The starting design is a 116-residue nanobody, and the model finds no convincing way to seat it on its target, the Ambispora protein 12738_t:CDS:1 (possibly just one domain of it). Every structure and outcome here is computed, and nothing was measured.

Target: MSDKTYNVLYKPDTPSSVIDKHEADFKAQGAKVVRNKLYKGLMVTMPEANFTVFSAQKDPHIDTIEADGEVKTQ

Starting nanobody: QVQLQESGGGLVQAGGSLRLSCAASGNVSSINVMGWYRQAPGKEREFVAGIADDETLYADSVKGRFTISRDNAKNTVYLQMNSLKPEDTAVYYCAAALRGRILIYWGQGTQVTVSS

In silico complex, binder last:
Amino acid sequence: MSDKTYNVLYKPDTPSSVIDKHEADFKAQGAKVVRNKLYKGLMVTMPEANFTVFSAQKDPHIDTIEADGEVKTQ
Amino acid sequence: QVQLQESGGGLVQAGGSLRLSCAASGNVSSINVMGWYRQAPGKEREFVAGIADDETLYADSVKGRFTISRDNAKNTVYLQMNSLKPEDTAVYYCAAALRGRILIYWGQGTQVTVSS
């Protein structure tokens, strides 16, 4: 089983308490989580988490979830 | 807060079909996503299917054979399993994720055994 790293970007007006809960929730599922110090975001490393990512994408506070190491031109 | 109860498991011959049900109770309004995982003996639990509103997601190994659906009036999710193979033999677990949290609740599981 190989881990994958995801970058979770929150909307700027997201309360820190929401992000705190999400961080704890990810950790409870065995993820390594790094809190971003510059933006409201989490870097989450866990085994392939299709259900978890699917669920998180429905959260109204989350702006985007992207796999780490992907390059996107906007 | 949320309880999940699976049913519909059993023994079936290869090529056959089964329909699993998972009824949610308790604080069901907090449920964001429901789905199914499975665990074969000696293996890790693996994702099978998930459903949120109209959106569905399937593991590659079951795509085209399994269909997830939801009855919101009954707070029940279903997994229709067609063209079953011995490799589908596992304990199937219902899963639910809560709105506003990245938290998974699990059912107790239901055994599916596919004989050749």
């Amino acid at each position: 089983m190989s881990d994958k790293t995801y970058n979770v970007l929150y909307k700027p007006d997201t309360p820190s308490s929401v992000i705190d809960k999400h961080e704890a929730d990810f950790k409870a599922q065995g993820a390594k989580v790094v809190r971003n110090k510059l933006y409201k975001g989490l870097m989450v490393t866990m085994p392939e988490a299709n259900f978890t990512v699917f669920s998180a994408q429905k959260d109204p506070h989350i702006d985007t979830i992207e796999a780490d190491g992907e390059v996107k031109t906007q | 807060q949320v309880q999940l109860q699976e049913s519909g498991g059993g023994l079936v011959q290869a090529g056959g079909s089964l329909r699993l049900s998972c009824a949610a109770s308790g604080n069901v309004s907090s449920i964001n996503v429901m789905g199914w995982y499975r665990q074969a003996p000696g293996k890790e639990r693996e994702f099978v299917a998930g459903i949120a509103d109209d959106e569905t997601l399937y593991a590659d190994s079951v795509k085209g054979r399994f269909t997830i659906s939801r009855d919101n009036a009954k707070n029940t999710v279903y997994l229709q399993m067609n063209s079953l193979k011995p490799e589908d033999t596992a304990v199937y677990y219902c899963a639910a994720a809560l709105r506003g949290r990245i938290l998974i609740y699990w059912g107790q599981g239901t055994q599916v055994t596919v004989s050749s």

Numbering runs sequentially along each chain rather than following an antibody scheme. Mutations are always in the nanobody, and the residues they touch are the target's. Each design is built on, and compared with, the best so far: the incumbent.

## Design 1

Q: Glu55 in CDR2 and Ile102 in CDR3 have no reliable contacts yet. What does E55D+I102F do?

A: It is predicted to boost binding greatly, and becomes the incumbent. Asp55 rests on the target's Phe54 and forms a salt bridge with Lys58. Phe102 nestles among His22, Phe26, Ser55, Ala56 and Ile62, its backbone hydrogen-bonding to Asp25 and Gln29. An aromatic anchor and a charge pair could both help, though their shares cannot be separated.

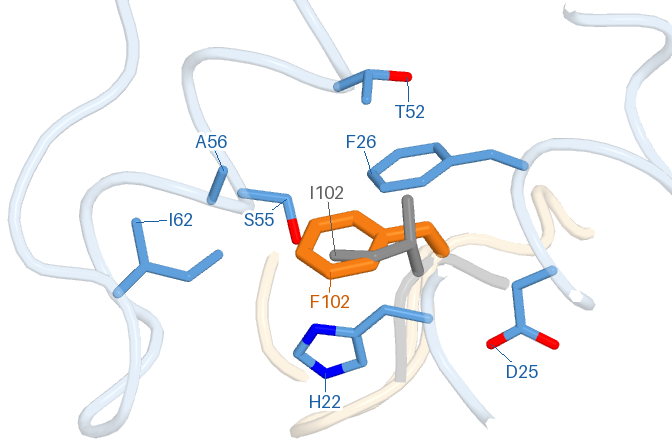
I102F beside target residues including His22, Phe26 and Ile62, with the old side chain gray, the new one orange and the target's residues blue. In every panel, a dashed line is a polar contact in that particular model; a bond that most other predictions lack is treated as absent in the text.

## Design 2

Q: In CDR3, Ala96 grazes the target's Phe51, while Phe102 sits against His22, Phe26 and their neighbors. How does A96G+F102G fare?

A: The pair is predicted to destabilize the complex severely and is dropped. No dependable pose remains. Losing the ring probably removes an anchor, and the added glycines may loosen the loop.

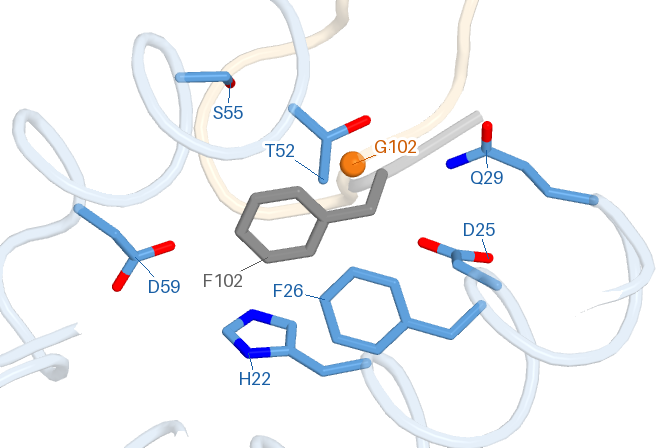
F102G laid onto the earlier design's pose, near the target's His22, Asp25 and Phe26.

## Design 3

Q: Thr56 in CDR2 brushes the target's Phe54, and Ala97 in CDR3 leans on Phe51. What comes of T56R+A97I?

A: This design is predicted to strengthen binding and takes over as incumbent. Ile97 keeps Phe51 and reaches Ser55, while Arg56 still hardly meets Phe54. Better filling by isoleucine is the likelier explanation, but neither mutation is tested alone.

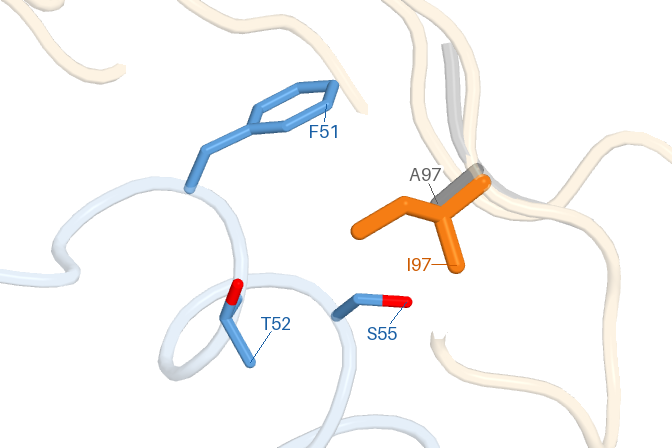
A97I with the target's Phe51, Thr52 and Ser55.

## Design 4

Q: Val33 in CDR1 contacts the target's Phe51, Phe54 and Ser55, and the backbone of Gly100 in CDR3 hydrogen-bonds to His22. What happens with V33W+G100E?

A: By the model, it is far less likely to bind, so the incumbent stays. Trp33 adds Lys58 and Glu100 adds Pro60. However, the nanobody's Asn32 loses its hydrogen bonds to Ser55, and its Ala52 leaves Phe54. The extra bulk may push neighbors out of place.

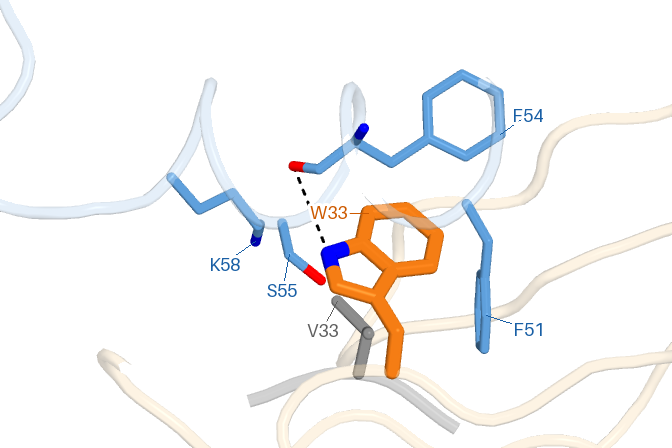
V33W with the target's Phe51, Phe54, Ser55 and Lys58.

## Design 5

Q: Ala95 and Ile97 in CDR3 both touch the target's Phe51, and Ile97 also meets Ser55. Where does A95M+I97Y lead?

A: It is predicted to weaken binding sharply and is set aside. Met95 stays on Phe51, and Tyr97 gains hydrogen bonds to Gln29 and Thr52. Yet the nanobody's Ile104 comes off Phe51 and its Glu44 off Met1, suggesting that crowding shifts the fit.

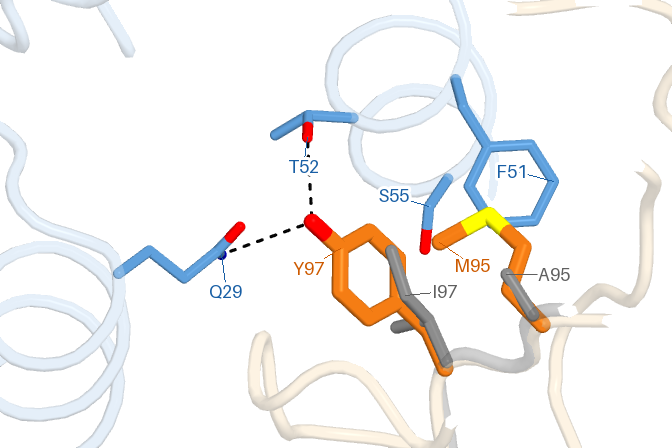
I97Y+A95M with the target's Gln29, Phe51, Thr52 and Ser55.

## Design 6

Q: Gly35 in CDR1 lies just within reach of the target's Phe51, and Asp55 touches Phe54 and pairs with Lys58. What is the effect of G35H+D55T?

A: A steep drop in binding is predicted, and the incumbent holds. The model can no longer place the nanobody confidently. Threonine cannot form the salt bridge, and histidine may not fit where glycine did.

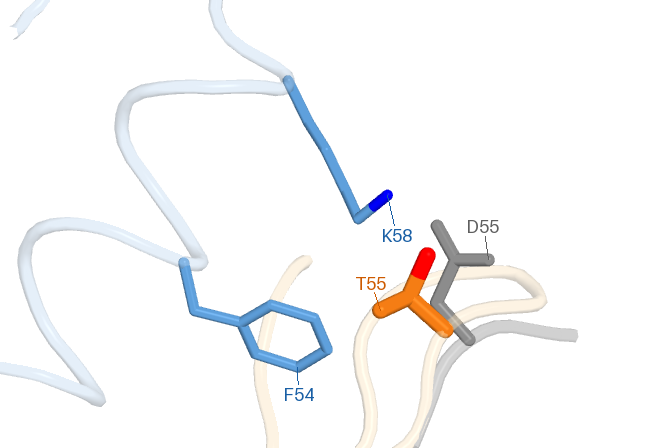
D55T laid onto the earlier design's pose, beside the target's Phe54 and Lys58.

## Design 7

Q: Val33 meets the target's Phe51, Phe54 and Ser55, while Phe102 lies among His22, Phe26, Thr52, Ser55, Ala56 and Ile62. How does V33I+F102L compare?

A: It is predicted to diminish binding and is not kept. Ile33 has the same partners as valine, but Leu102 falls short of Ile62. Elsewhere, the nanobody's Ile97 gains Thr52, Arg101 gains Lys21, and Glu44 loses Met1. Leucine may fill the site less fully than a ring, although Ile33 could also contribute.

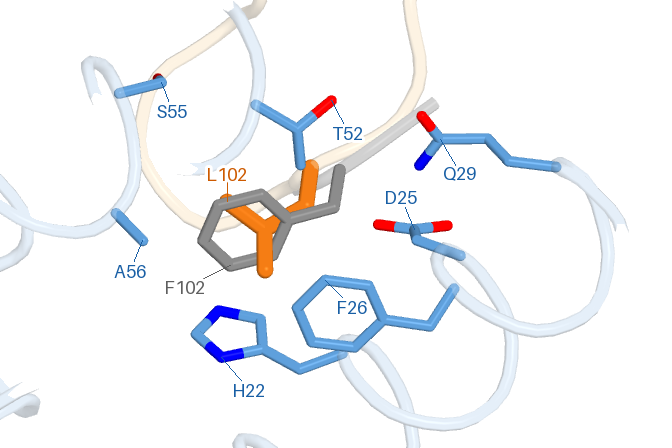
F102L among target residues including His22, Phe26 and Ala56.

## Design 8

Q: Gly100 touches the target through a backbone hydrogen bond to His22. What does G100Y change?

A: The mutation is predicted to destabilize the complex, so glycine stays. Tyr100 keeps the bond and adds contact with Pro60 and His61, so the contacts do not explain the loss. The loop may need a backbone shape that glycine adopts more easily.

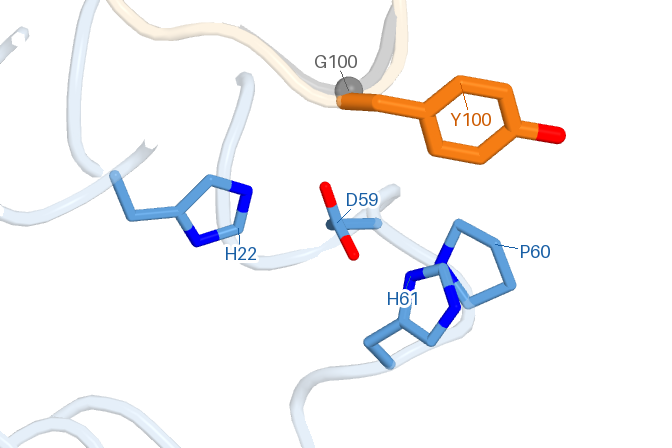
G100Y with the target's His22, Asp59, Pro60 and His61.

## Design 9

Q: Val33 sits against the target's Phe51, Phe54 and Ser55, and Leu103 in CDR3 against Asp25. What follows from V33F+L103R?

A: The model finds it much less likely to bind, and it is discarded. Arginine might seem a natural partner for Asp25, but no trustworthy pose emerges. Phe33 may be too large, as suspected for tryptophan, though Arg103 could equally be responsible.

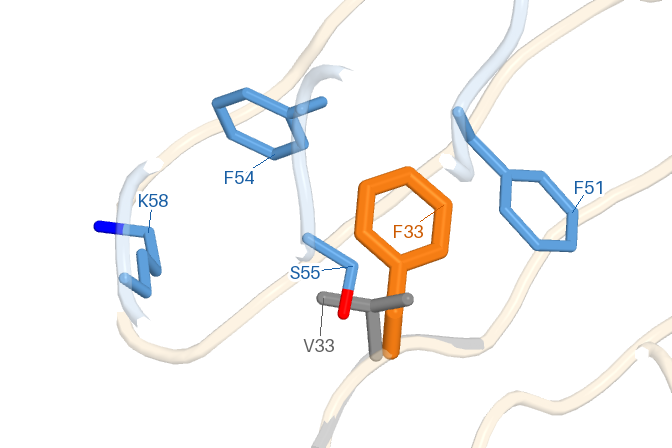
V33F with the target's Phe51, Phe54, Ser55 and Lys58.

## Design 10

Q: Asn32 in CDR1 hydrogen-bonds to the side chain and backbone of the target's Ser55, and Ile97 contacts Ser55 and Phe51. What about N32Y+I97T?

A: Binding is predicted to weaken greatly, leaving the incumbent in place. Tyr32 trades the hydrogen bonds for contact with Lys58, which the nanobody's Ala52 loses. Thr97 retains only Phe51. Both mutations let go of Ser55, a plausible cause.

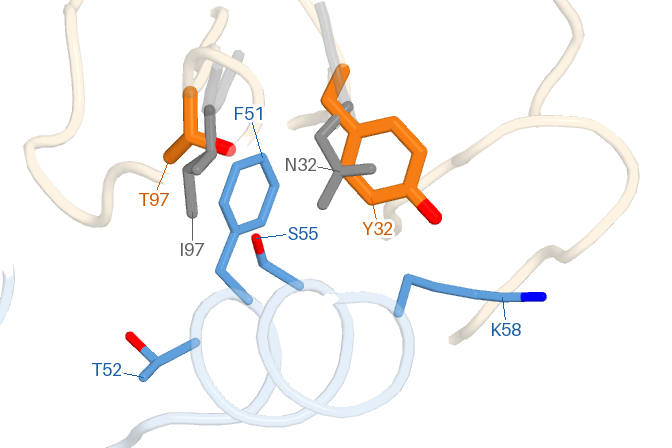
I97T+N32Y with the target's Phe51, Thr52, Ser55 and Lys58.

## Design 11

Q: Ile104 in CDR3 rests on the target's Gln29 and Phe51. How does I104V, one carbon smaller, do?

A: It is predicted to diminish binding and is passed over. Val104 only skims both partners, and the nanobody's Glu44 loses Met1. Isoleucine's extra reach appears to matter.

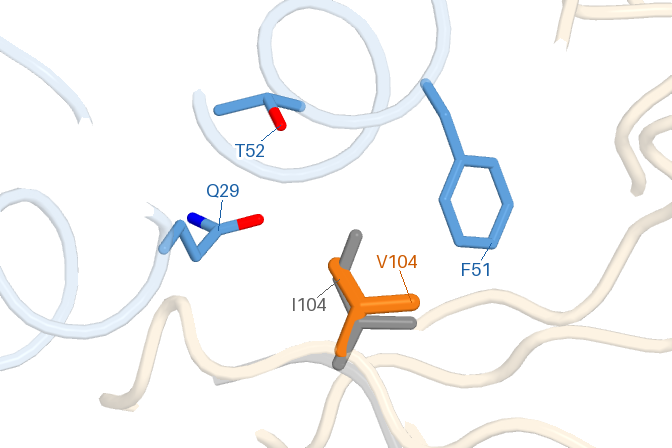
I104V with the target's Gln29, Phe51 and Thr52.

## Design 12

Q: Ala95 touches the target's Phe51, and Arg101 in CDR3 forms a salt bridge with Asp25. What does A95L+R101K bring?

A: It is predicted to destabilize the complex strongly and goes no further. Leu95 remains on Phe51, but Lys101 gives up the bridge and lies against Lys21. The nanobody's Leu103 also loses Asp25, and Ile104 loses Phe51. Keeping the charge does not preserve the bridge here, and Leu95 may add crowding.

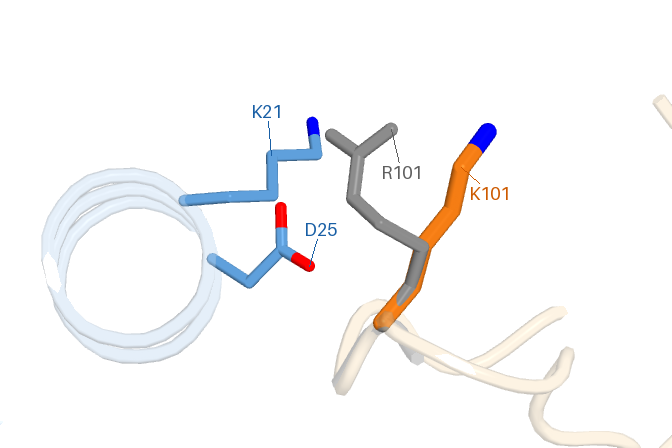
R101K with the target's Lys21 and Asp25.

## Design 13

Q: Ala95 and Ile104 share the target's Phe51, with Ile104 also on Gln29. How does A95K+I104A turn out?

A: This design is far less likely to bind, by the model, and the incumbent remains. Lys95 touches Phe51, while Ala104 leaves it and merely grazes Gln29. The nanobody's Tyr37 gains a hydrogen bond to the target's Glu48. That probably cannot offset lost packing and a charge placed beside a hydrophobic ring.

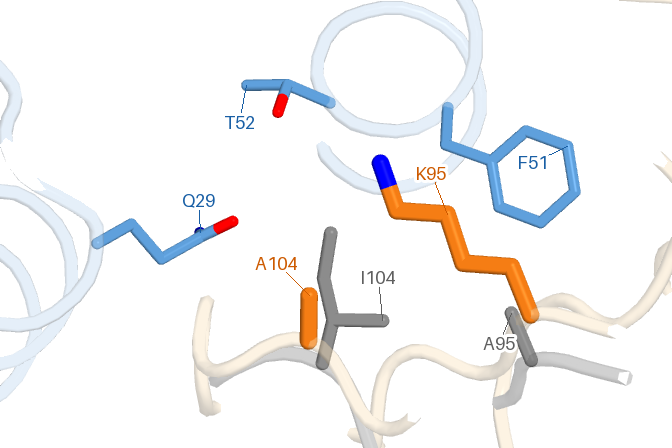
I104A+A95K with the target's Gln29, Phe51 and Thr52.

## Design 14

Q: Ala52 in CDR2 presses on the target's Phe54 and Lys58. What results from A52G?

A: The mutation is predicted to boost binding, making this the new incumbent. Gly52 scarcely touches either residue, but the nanobody's Asn32 and Val33 now reach Lys58. Removing the methyl group may let CDR1 settle closer.

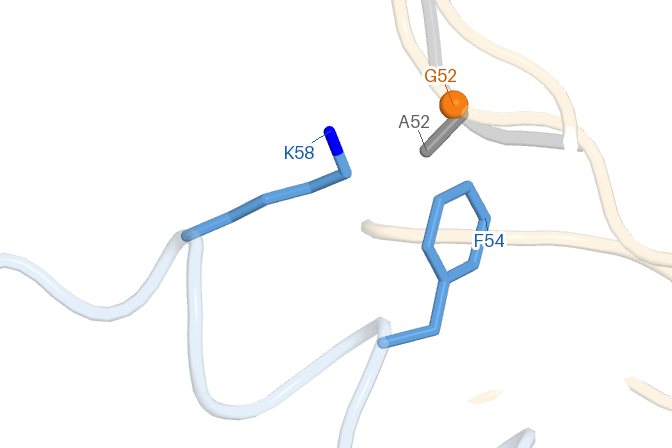
A52G with the target's Phe54 and Lys58.

## Design 15

Q: Asp55 touches the target's Phe54 and pairs with Lys58, while Leu57 in CDR2 lies on Asn50 and Phe54. What does D55F+L57Y do?

A: It is predicted to diminish binding drastically and is dropped. No credible pose survives. As with D55T, the acidic partner for Lys58 is gone, and the new rings may also crowd Phe54.

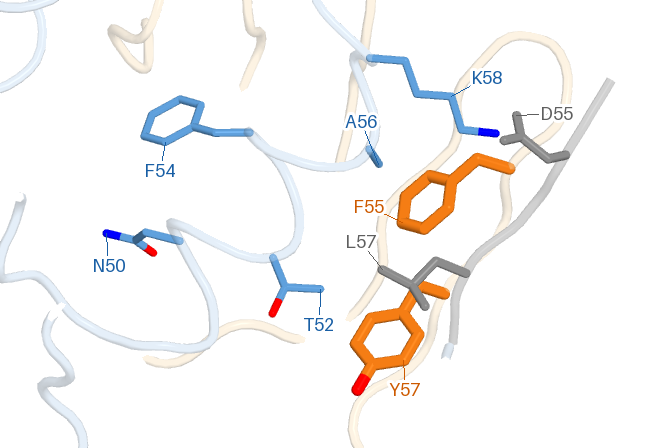
D55F+L57Y near target residues including Asn50, Phe54 and Lys58.

## Design 16

Q: Arg56 skims the target's Phe54, and Leu57 contacts both Phe54 and Asn50. How does R56S+L57I compare?

A: Binding is predicted to stay about the same, and the incumbent is retained. Ser56 is as peripheral as arginine was. Ile57 keeps Phe54 but loses Asn50, and the nanobody's Asn32 slips off Lys58. Those lost contacts appear to matter little.

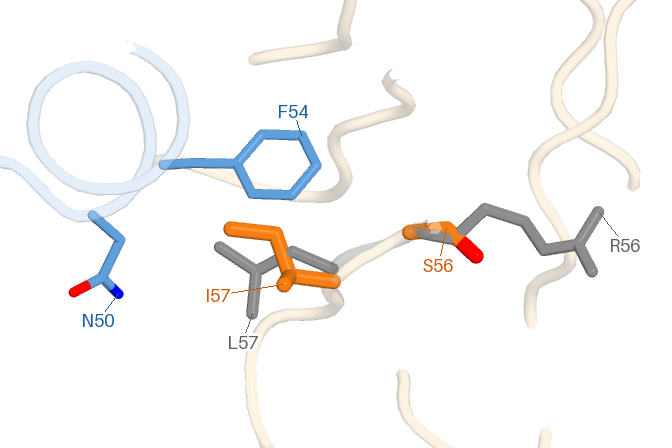
L57I+R56S with the target's Asn50 and Phe54.

## What the target wants

The best is design 14, carrying A52G+E55D+T56R+A97I+I102F. It has a confident modelled interface and is predicted to bind far better than the start.

Final nanobody: QVQLQESGGGLVQAGGSLRLSCAASGNVSSINVMGWYRQAPGKEREFVAGIGDDDRLYADSVKGRFTISRDNAKNTVYLQMNSLKPEDTAVYYCAAILRGRFLIYWGQGTQVTVSS

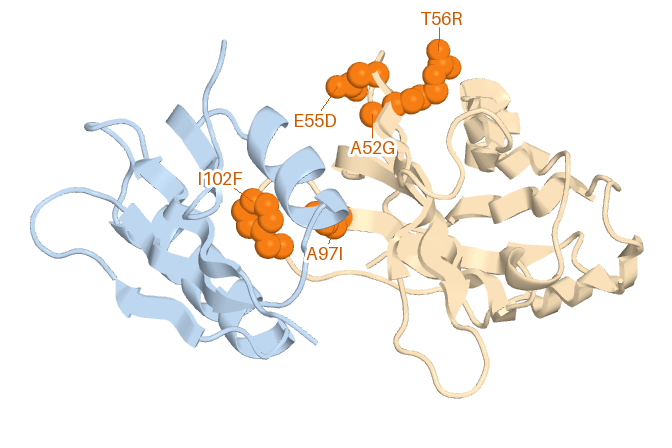
The final complex, with the target pale blue, the nanobody pale orange and the side chains that differ from the start as orange spheres.

The predictions favor a close fit against the target's largely helical surface. In CDR3, they favor an aromatic Phe102 reaching His22, Phe26 and Ile62, with Arg101 paired to the target's Asp25. Around the target's Phe51, they favor small Ala95, compact Val33, and isoleucines at 97 and 104, supported by framework Tyr37 and Phe47. Nearby, the nanobody's Asn32 supplies hydrogen bonds to Ser55, and its Asp55 a negative charge for Lys58. Glycine is preferred at 52 and 100. Position 56 looks tolerant, and 57 appears to accept leucine or isoleucine.

The predictions argue against enlarging 33, 95 or 100, shrinking 102 or 104, and giving up the salt bridges or Asn32's hydrogen bonds. Much of this evidence comes from paired mutations, so the clearest individual lessons are at 52, 100 and 104. On this surface, a larger side chain can add contacts and still lower predicted binding, while a smaller one can help its neighbors fit.